Engineer: The target is RelE, the mRNA-degrading toxin of an Actinomycetes RelBE system: MSYRVELAPRARREITRLPNRVVPAVVEFLDVIAENPFRVSKALHPPLDHLRSARRGAYRILFEVDDEEKVVVVARVDHRADVYRP
The starting minibinder has 91 residues: GFRRYRRVVARARRKFDANPDATYEELLDLLKEFQRVAEELEEEGGEEADDEAEEIVSFILVINYLFQQGGPDAVREYVREQREEARRAAQ

Computed backbone of the complex, before any changes:
């Protein structure tokens, strides 16, 4: 039907730090990504072209797609201003 | 097209050409500059501004990754290549 969503350890921590009022919107966006990850995102440039980026409002999600297993592996969930920080 | 993206690439080229021993801290300062440019584009909104912001975000992530893999030399090589591509894409 659609892709499963898995959260890498960093993405899991980032979601737990989100304000409670924002979490439903982020979860909904992950569902949108899972339905068609290629439609709502753009690939990064080589050598990171295995990663895709999707933005909704102030939040950016970086993820990989495992097309064999039909899994979206979420690497980052950040406020767009903070996506580049360690 | 993508005038601010081209300026970001040129700025990075100047930094790494002038400072072959640039530290990671110096890279992070530069990435903060570029992040603000991407934020300005996202505030403007619209398909073209959003596309240009995505190009800048991709550039930021790539040069951060390359620095971790091969230091300032890896970034410099990449940025020189990207500067040439940006110039060709302009016309």
């Amino acid at each position: 039907m659609s892709y499963r969503v898995e959260l890498a350890p960093r993405a899991r921590r980032e979601i737990t730090r989100l304000p409670n009022r924002v979490v439903p919107a982020v979860v909904e966006f992950l569902d949108v990504i899972a339905e068609n990850p290629f439609r709502v995102s753009k690939a990064l440039h080589p050598p990171l072209d295995h990663l895709r980026s999707a933005r909704r409002g102030a939040y950016r999600i970086l993820f990989e797609v495992d097309d064999e297993e039909k899994v979206v592996v979420v690497a980052r969930v950040d406020h767009r201003a903070d996506v580049y920080r360690p | 097209g993508f005038r601010r993206y081209r300026r970001v690439v040129a700025r990075a080229r100047r930094k790494f050409d002038a400072n072959p021993d640039a530290t990671y801290e110096e890279l992070l300062d530069l990435l903060k500059e570029f992040q603000r440019v991407a934020e300005e584009l996202e505030e403007e909104g619209g398909e073209e501004a959003d596309d240009e912001a995505e190009e800048i975000v991709s550039f930021i992530l790539v040069i951060n990754y390359l620095f971790q893999q091969g230091g300032p030399d890896a970034v410099r090589e990449y940025v020189r290549e990207q500067r040439e591509e940006a110039r060709r894409a302009a016309q």
Where does it sit?

Analyst: Binder helix 2 faces the target's R55, R60, R80 and Y84, while helix 3 runs along its K42–L48 loop and L62. All structures and binding outcomes here are computed, with no measurements behind them.

Engineer: Binder L61, in helix 3, packs against target L44, L62 and Y84. I'm curious whether L61->Y is predicted to hold the target more firmly.

Analyst: Yes, more firmly, and it becomes the current lead. Tyrosine contacts target L44, R60, L62 and V83 and hydrogen-bonds to D78. Its ring probably fills the site while its hydroxyl reaches a polar partner.

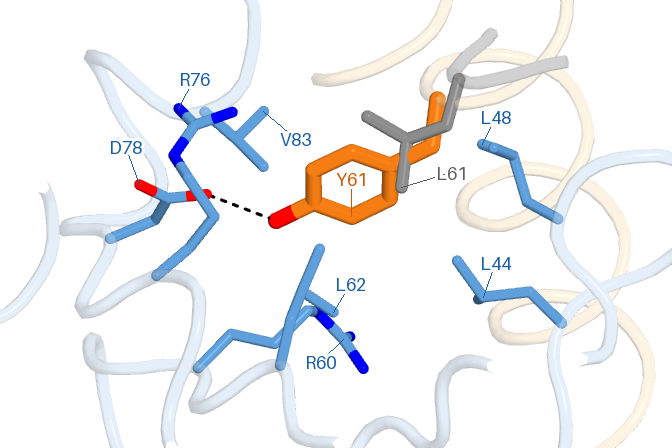
L61->Y near target L44, L62 and D78, with the old side chain gray, the new orange and target residues blue. Each close-up shows one of several predicted models, with close polar atoms joined by dashes; some don't hold up in repeat predictions, and the text doesn't count them.

Engineer: Binder S58 touches target L44 and H45 and hydrogen-bonds to H45's backbone. Would S58->A tighten or loosen the modelled grip?

Analyst: Loosen it sharply, leaving no reliable pose. Alanine has no hydroxyl, so that bond is probably an anchor.

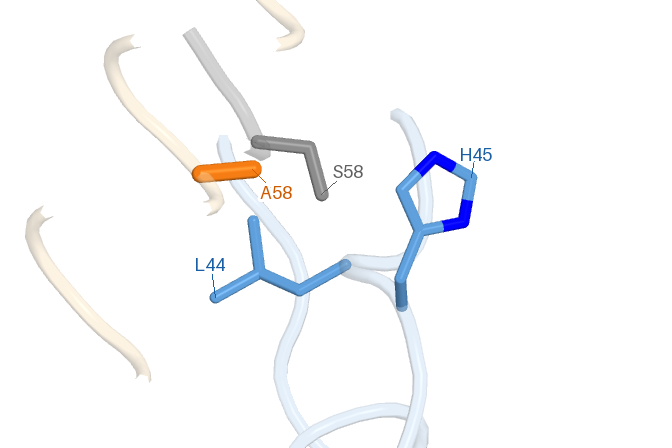
S58->A beside target L44 and H45.

Engineer: Y61->I replaces the tyrosine bonded to target D78. Is it predicted to bind worse than the current lead?

Analyst: Yes, much worse. Isoleucine still meets target L44, L62 and V83 but loses R60 and D78, suggesting that hydrophobic packing alone falls short.

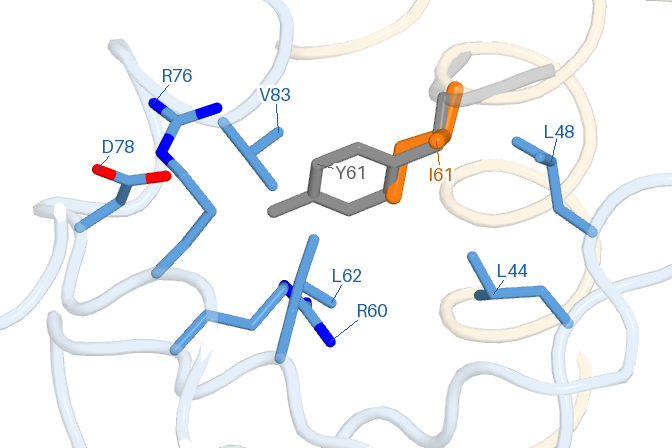
Y61->I among target L44, R60, L62, D78 and V83.

Engineer: Binder L28 rests on target Y84, I60 grazes V83 and Y84, and L66 grazes P47. True or false: L28->F + I60->L + L66->K would outperform the current lead in predicted binding.

Analyst: False, it would underperform badly. The new residues touch target Y84, V83 and P47 respectively, and binder E55 loses its hydrogen bond to target H45. No single mutation can be blamed.

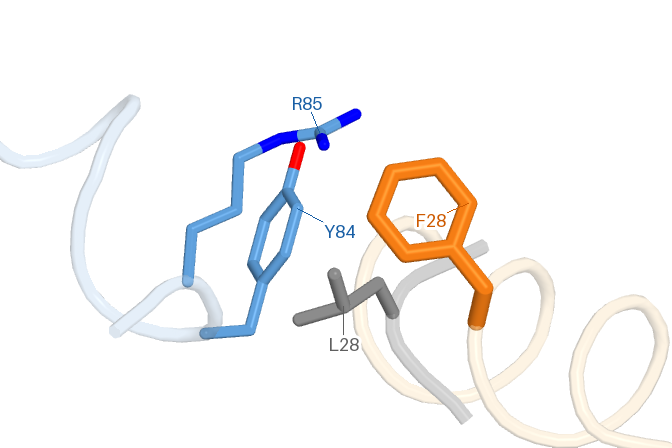
L28->F near target Y84 and R85.

Engineer: Binder E42, in helix 2, forms salt bridges with target R55, R60 and R80. Does E42->P give a firmer predicted hold?

Analyst: No, a far weaker one, with no dependable pose. Proline removes the charge and tends to break helices; either could matter.

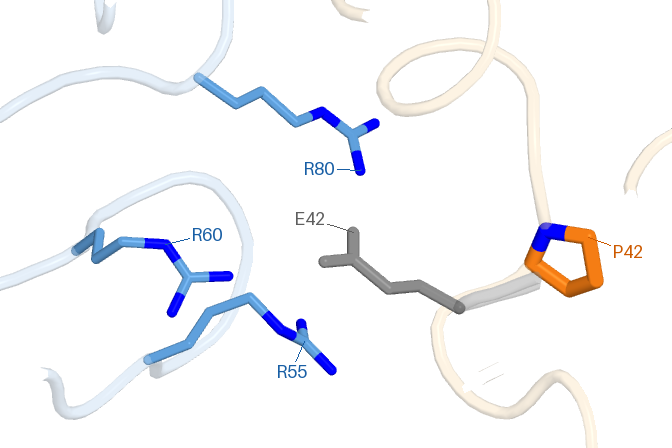
E42->P, overlaid on the earlier design's pose, near target R55, R60 and R80.

Engineer: Binder V57 leans on target R60, E42 pairs with the arginines, and S58 bonds to H45. Would E42->F + V57->I + S58->A tighten or loosen the modelled grip?

Analyst: Loosen it greatly, and the placement becomes uncertain. S58->A does that alone, so the other two can't be judged.

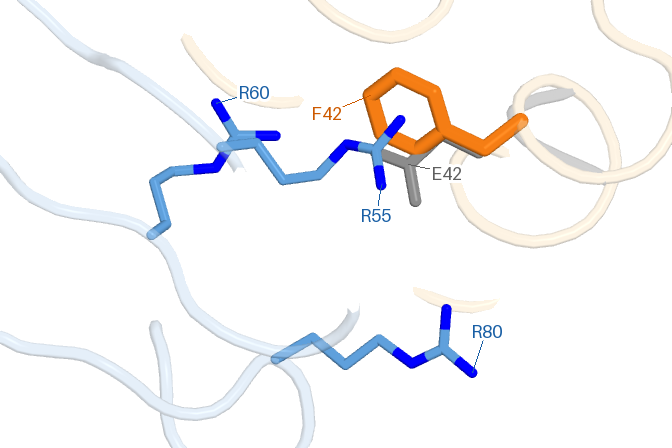
E42->F, overlaid on the earlier design's pose, near target R55, R60 and R80.

Engineer: V57->Q changes just that valine against target R60. Is predicted binding worse than the current lead's?

Analyst: Yes, far worse, although glutamine keeps the R60 contact and adds a hydrogen bond to target Y84. Binder Q35 loses its packing on target R80. Perhaps a longer, polar side chain fits poorly here.

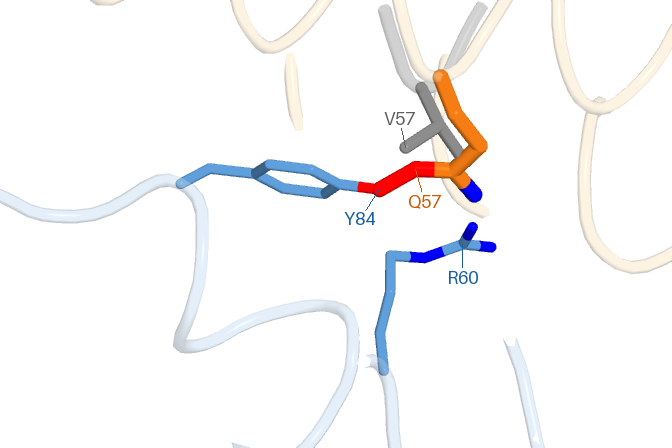
V57->Q with target R60 and Y84.

Engineer: Binder L28 lies against target Y84. True or false: L28->V would beat the current lead in predicted binding.

Analyst: False, they would roughly tie, so leucine stays. Valine still reaches Y84, suggesting that a smaller hydrophobic group suffices.

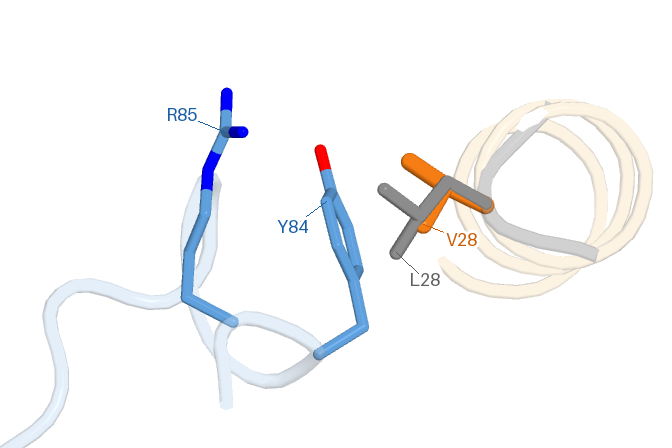
L28->V near target Y84 and R85.

Engineer: Binder E55 hydrogen-bonds to target H45, V57 touches R60, and V62 meets P47 and L48. Is E55->N + V57->W + V62->F expected to hold more firmly?

Analyst: No, much less firmly, and no credible pose emerges. Two large rings may crowd the interface, but their effects can't be separated from the change at 55.

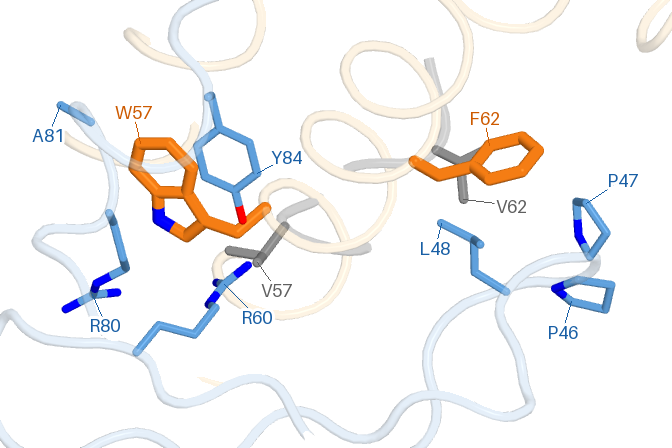
V62->F and V57->W near target P47, L48, R60 and Y84.

Engineer: Binder E42, S58 and Y61 engage the target's arginines, H45 and D78 respectively. Would E42->D + S58->A + Y61->F tighten or loosen the predicted grip?

Analyst: Loosen it severely, without a trustworthy pose. It shortens the acid and removes two hydroxyls, but S58->A could explain the result by itself.

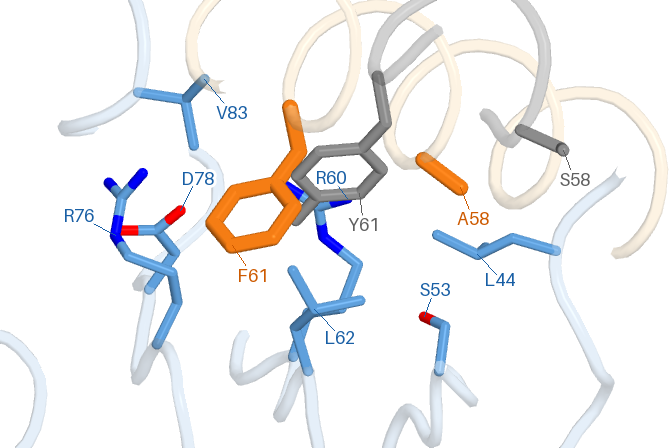
Y61->F and S58->A near target L44, L62 and D78.

Engineer: S58->T keeps a hydroxyl where serine bonds to target H45. Is it a worse predicted binder than the current lead?

Analyst: Yes, considerably worse. Threonine touches target L44 and H45, but the backbone bond disappears, perhaps because its methyl misaligns the hydroxyl. Like alanine, it points to that bond's importance.

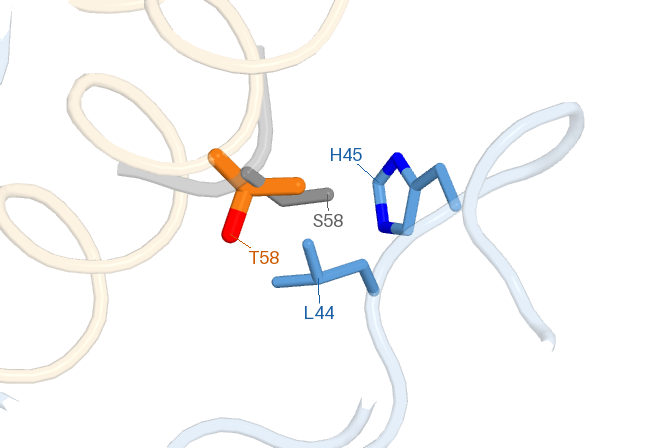
S58->T beside target L44 and H45.

Engineer: Binder E39, in helix 2, packs against target R80 and forms a salt bridge with it. True or false: E39->D would outperform the current lead in modelled binding.

Analyst: False, they come out about even, and glutamate stays. Aspartate keeps the bridge without the packing, so that packing seems dispensable.

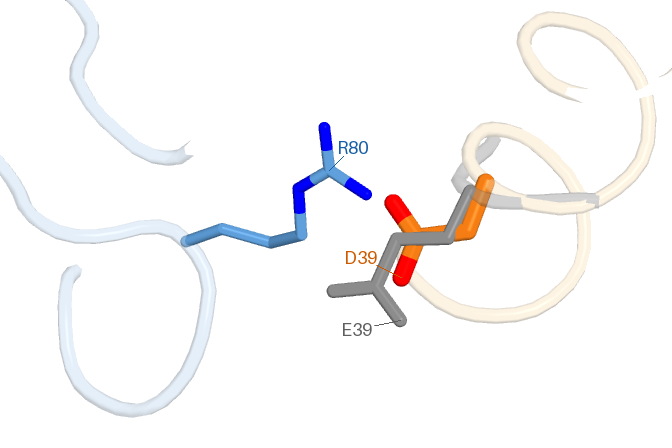
E39->D facing target R80.

Engineer: E39->M puts a neutral side chain at that same salt bridge. Does it hold the target more firmly in the predictions?

Analyst: Yes, and it becomes the current lead. Methionine lies against target R80 and A81, while binder E43 and D50 gain bridges to target R80 and R55. It probably adds nonpolar contact while nearby acids supply the charge.

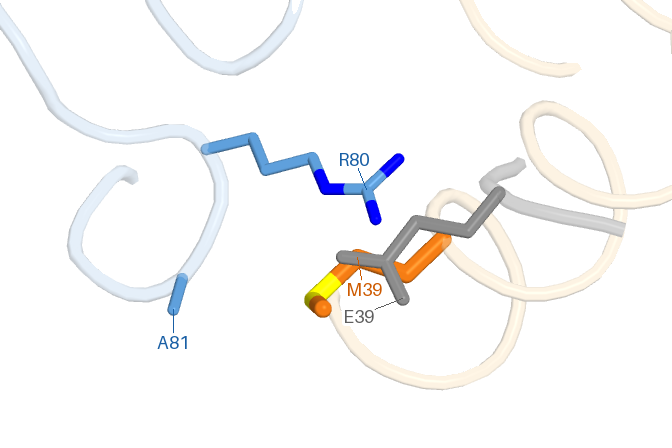
E39->M with target R80 and A81.

Engineer: Binder Y65 sits on target P47 and L48. Would Y65->F tighten or loosen the computed grip?

Analyst: Neither, likely, so tyrosine stays. Phenylalanine keeps both contacts, suggesting that the ring does the work.

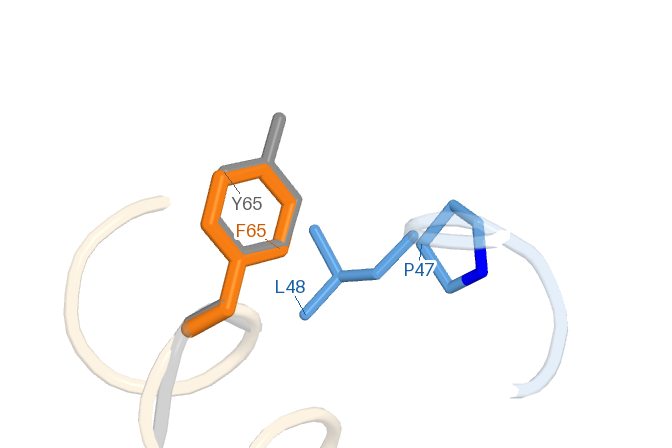
Y65->F against target P47 and L48.

Engineer: Binder Q35 touches target A81 and Y84 and bonds to D82's backbone, E54 pairs with target R60, and binder Q82 has no lasting contact. Is Q35->N + E54->D + Q82->Y predicted to bind worse than the current lead?

Analyst: No, better, and all three carry forward. N35 hydrogen-bonds to the backbone of target R80 and A81 and touches Y84. D54 bridges target K42 as well as R60, while Y82 makes no consistent contact. The shorter side chains may fit better, but no mutation is tested alone.

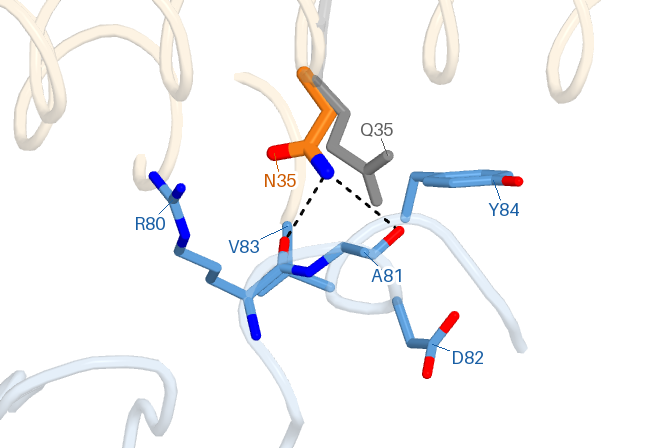
Q35->N near target R80, A81, D82 and Y84.

Engineer: Binder Y5, in helix 1, touches target H45. True or false: Y5->R would outperform the current lead in predicted binding.

Analyst: False, they would about tie, so tyrosine stays. Arginine keeps no stable contact, suggesting that this one contributes little.

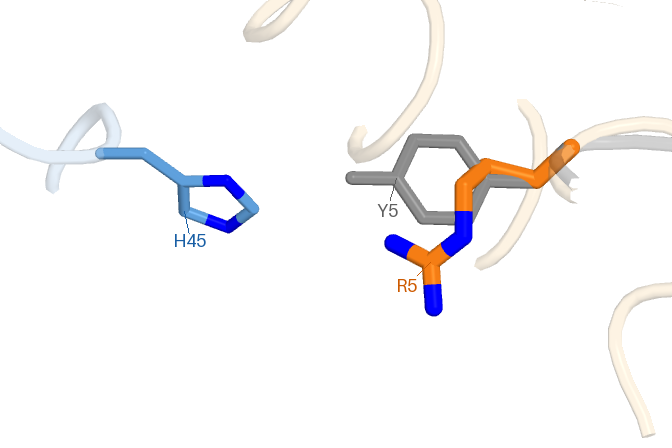
Y5->R near target H45.

Engineer: Which design comes out best?

Analyst: The one carrying L61->Y + E39->M + Q35->N + E54->D + Q82->Y. It is predicted to bind far better than the start, with a confidently modelled interface: GFRRYRRVVARARRKFDANPDATYEELLDLLKEFNRVAMELEEEGGEEADDEADEIVSFIYVINYLFQQGGPDAVREYVREYREEARRAAQ

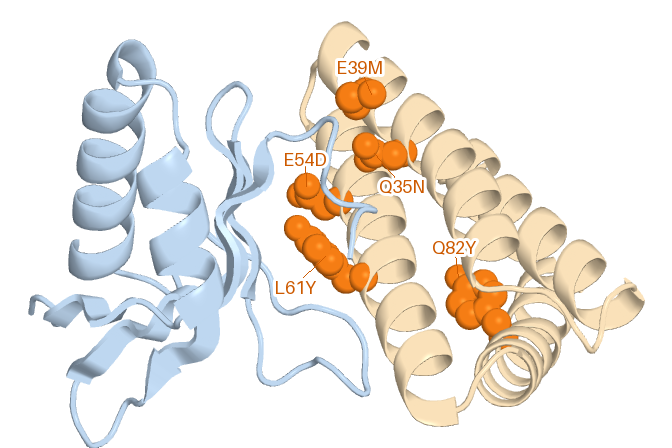
The final complex, with the target pale blue, the binder pale orange and side chains that differ from the start as orange spheres.

Engineer: So what does this target want?

Analyst: The predictions favor serine at binder position 58, bonded to target H45's backbone, and tyrosine at 61, packed against target L44 and L62 and reaching D78. They favor methionine at 39 against target R80 and A81, and a compact valine at 57 against R60.

Around these, the best model has acids at binder 42, 43, 50, 51 and 54 facing the target's K42, R55, R60 and R80, though most are untested individually. N35 and D54 have support only as part of a combination. Binder positions 5, 28 and 65 tolerate the single swaps tried.

The predictions argue against alanine or threonine at 58, isoleucine at 61, proline at 42 and glutamine at 57, and advise caution with large rings at 57 and 62 together.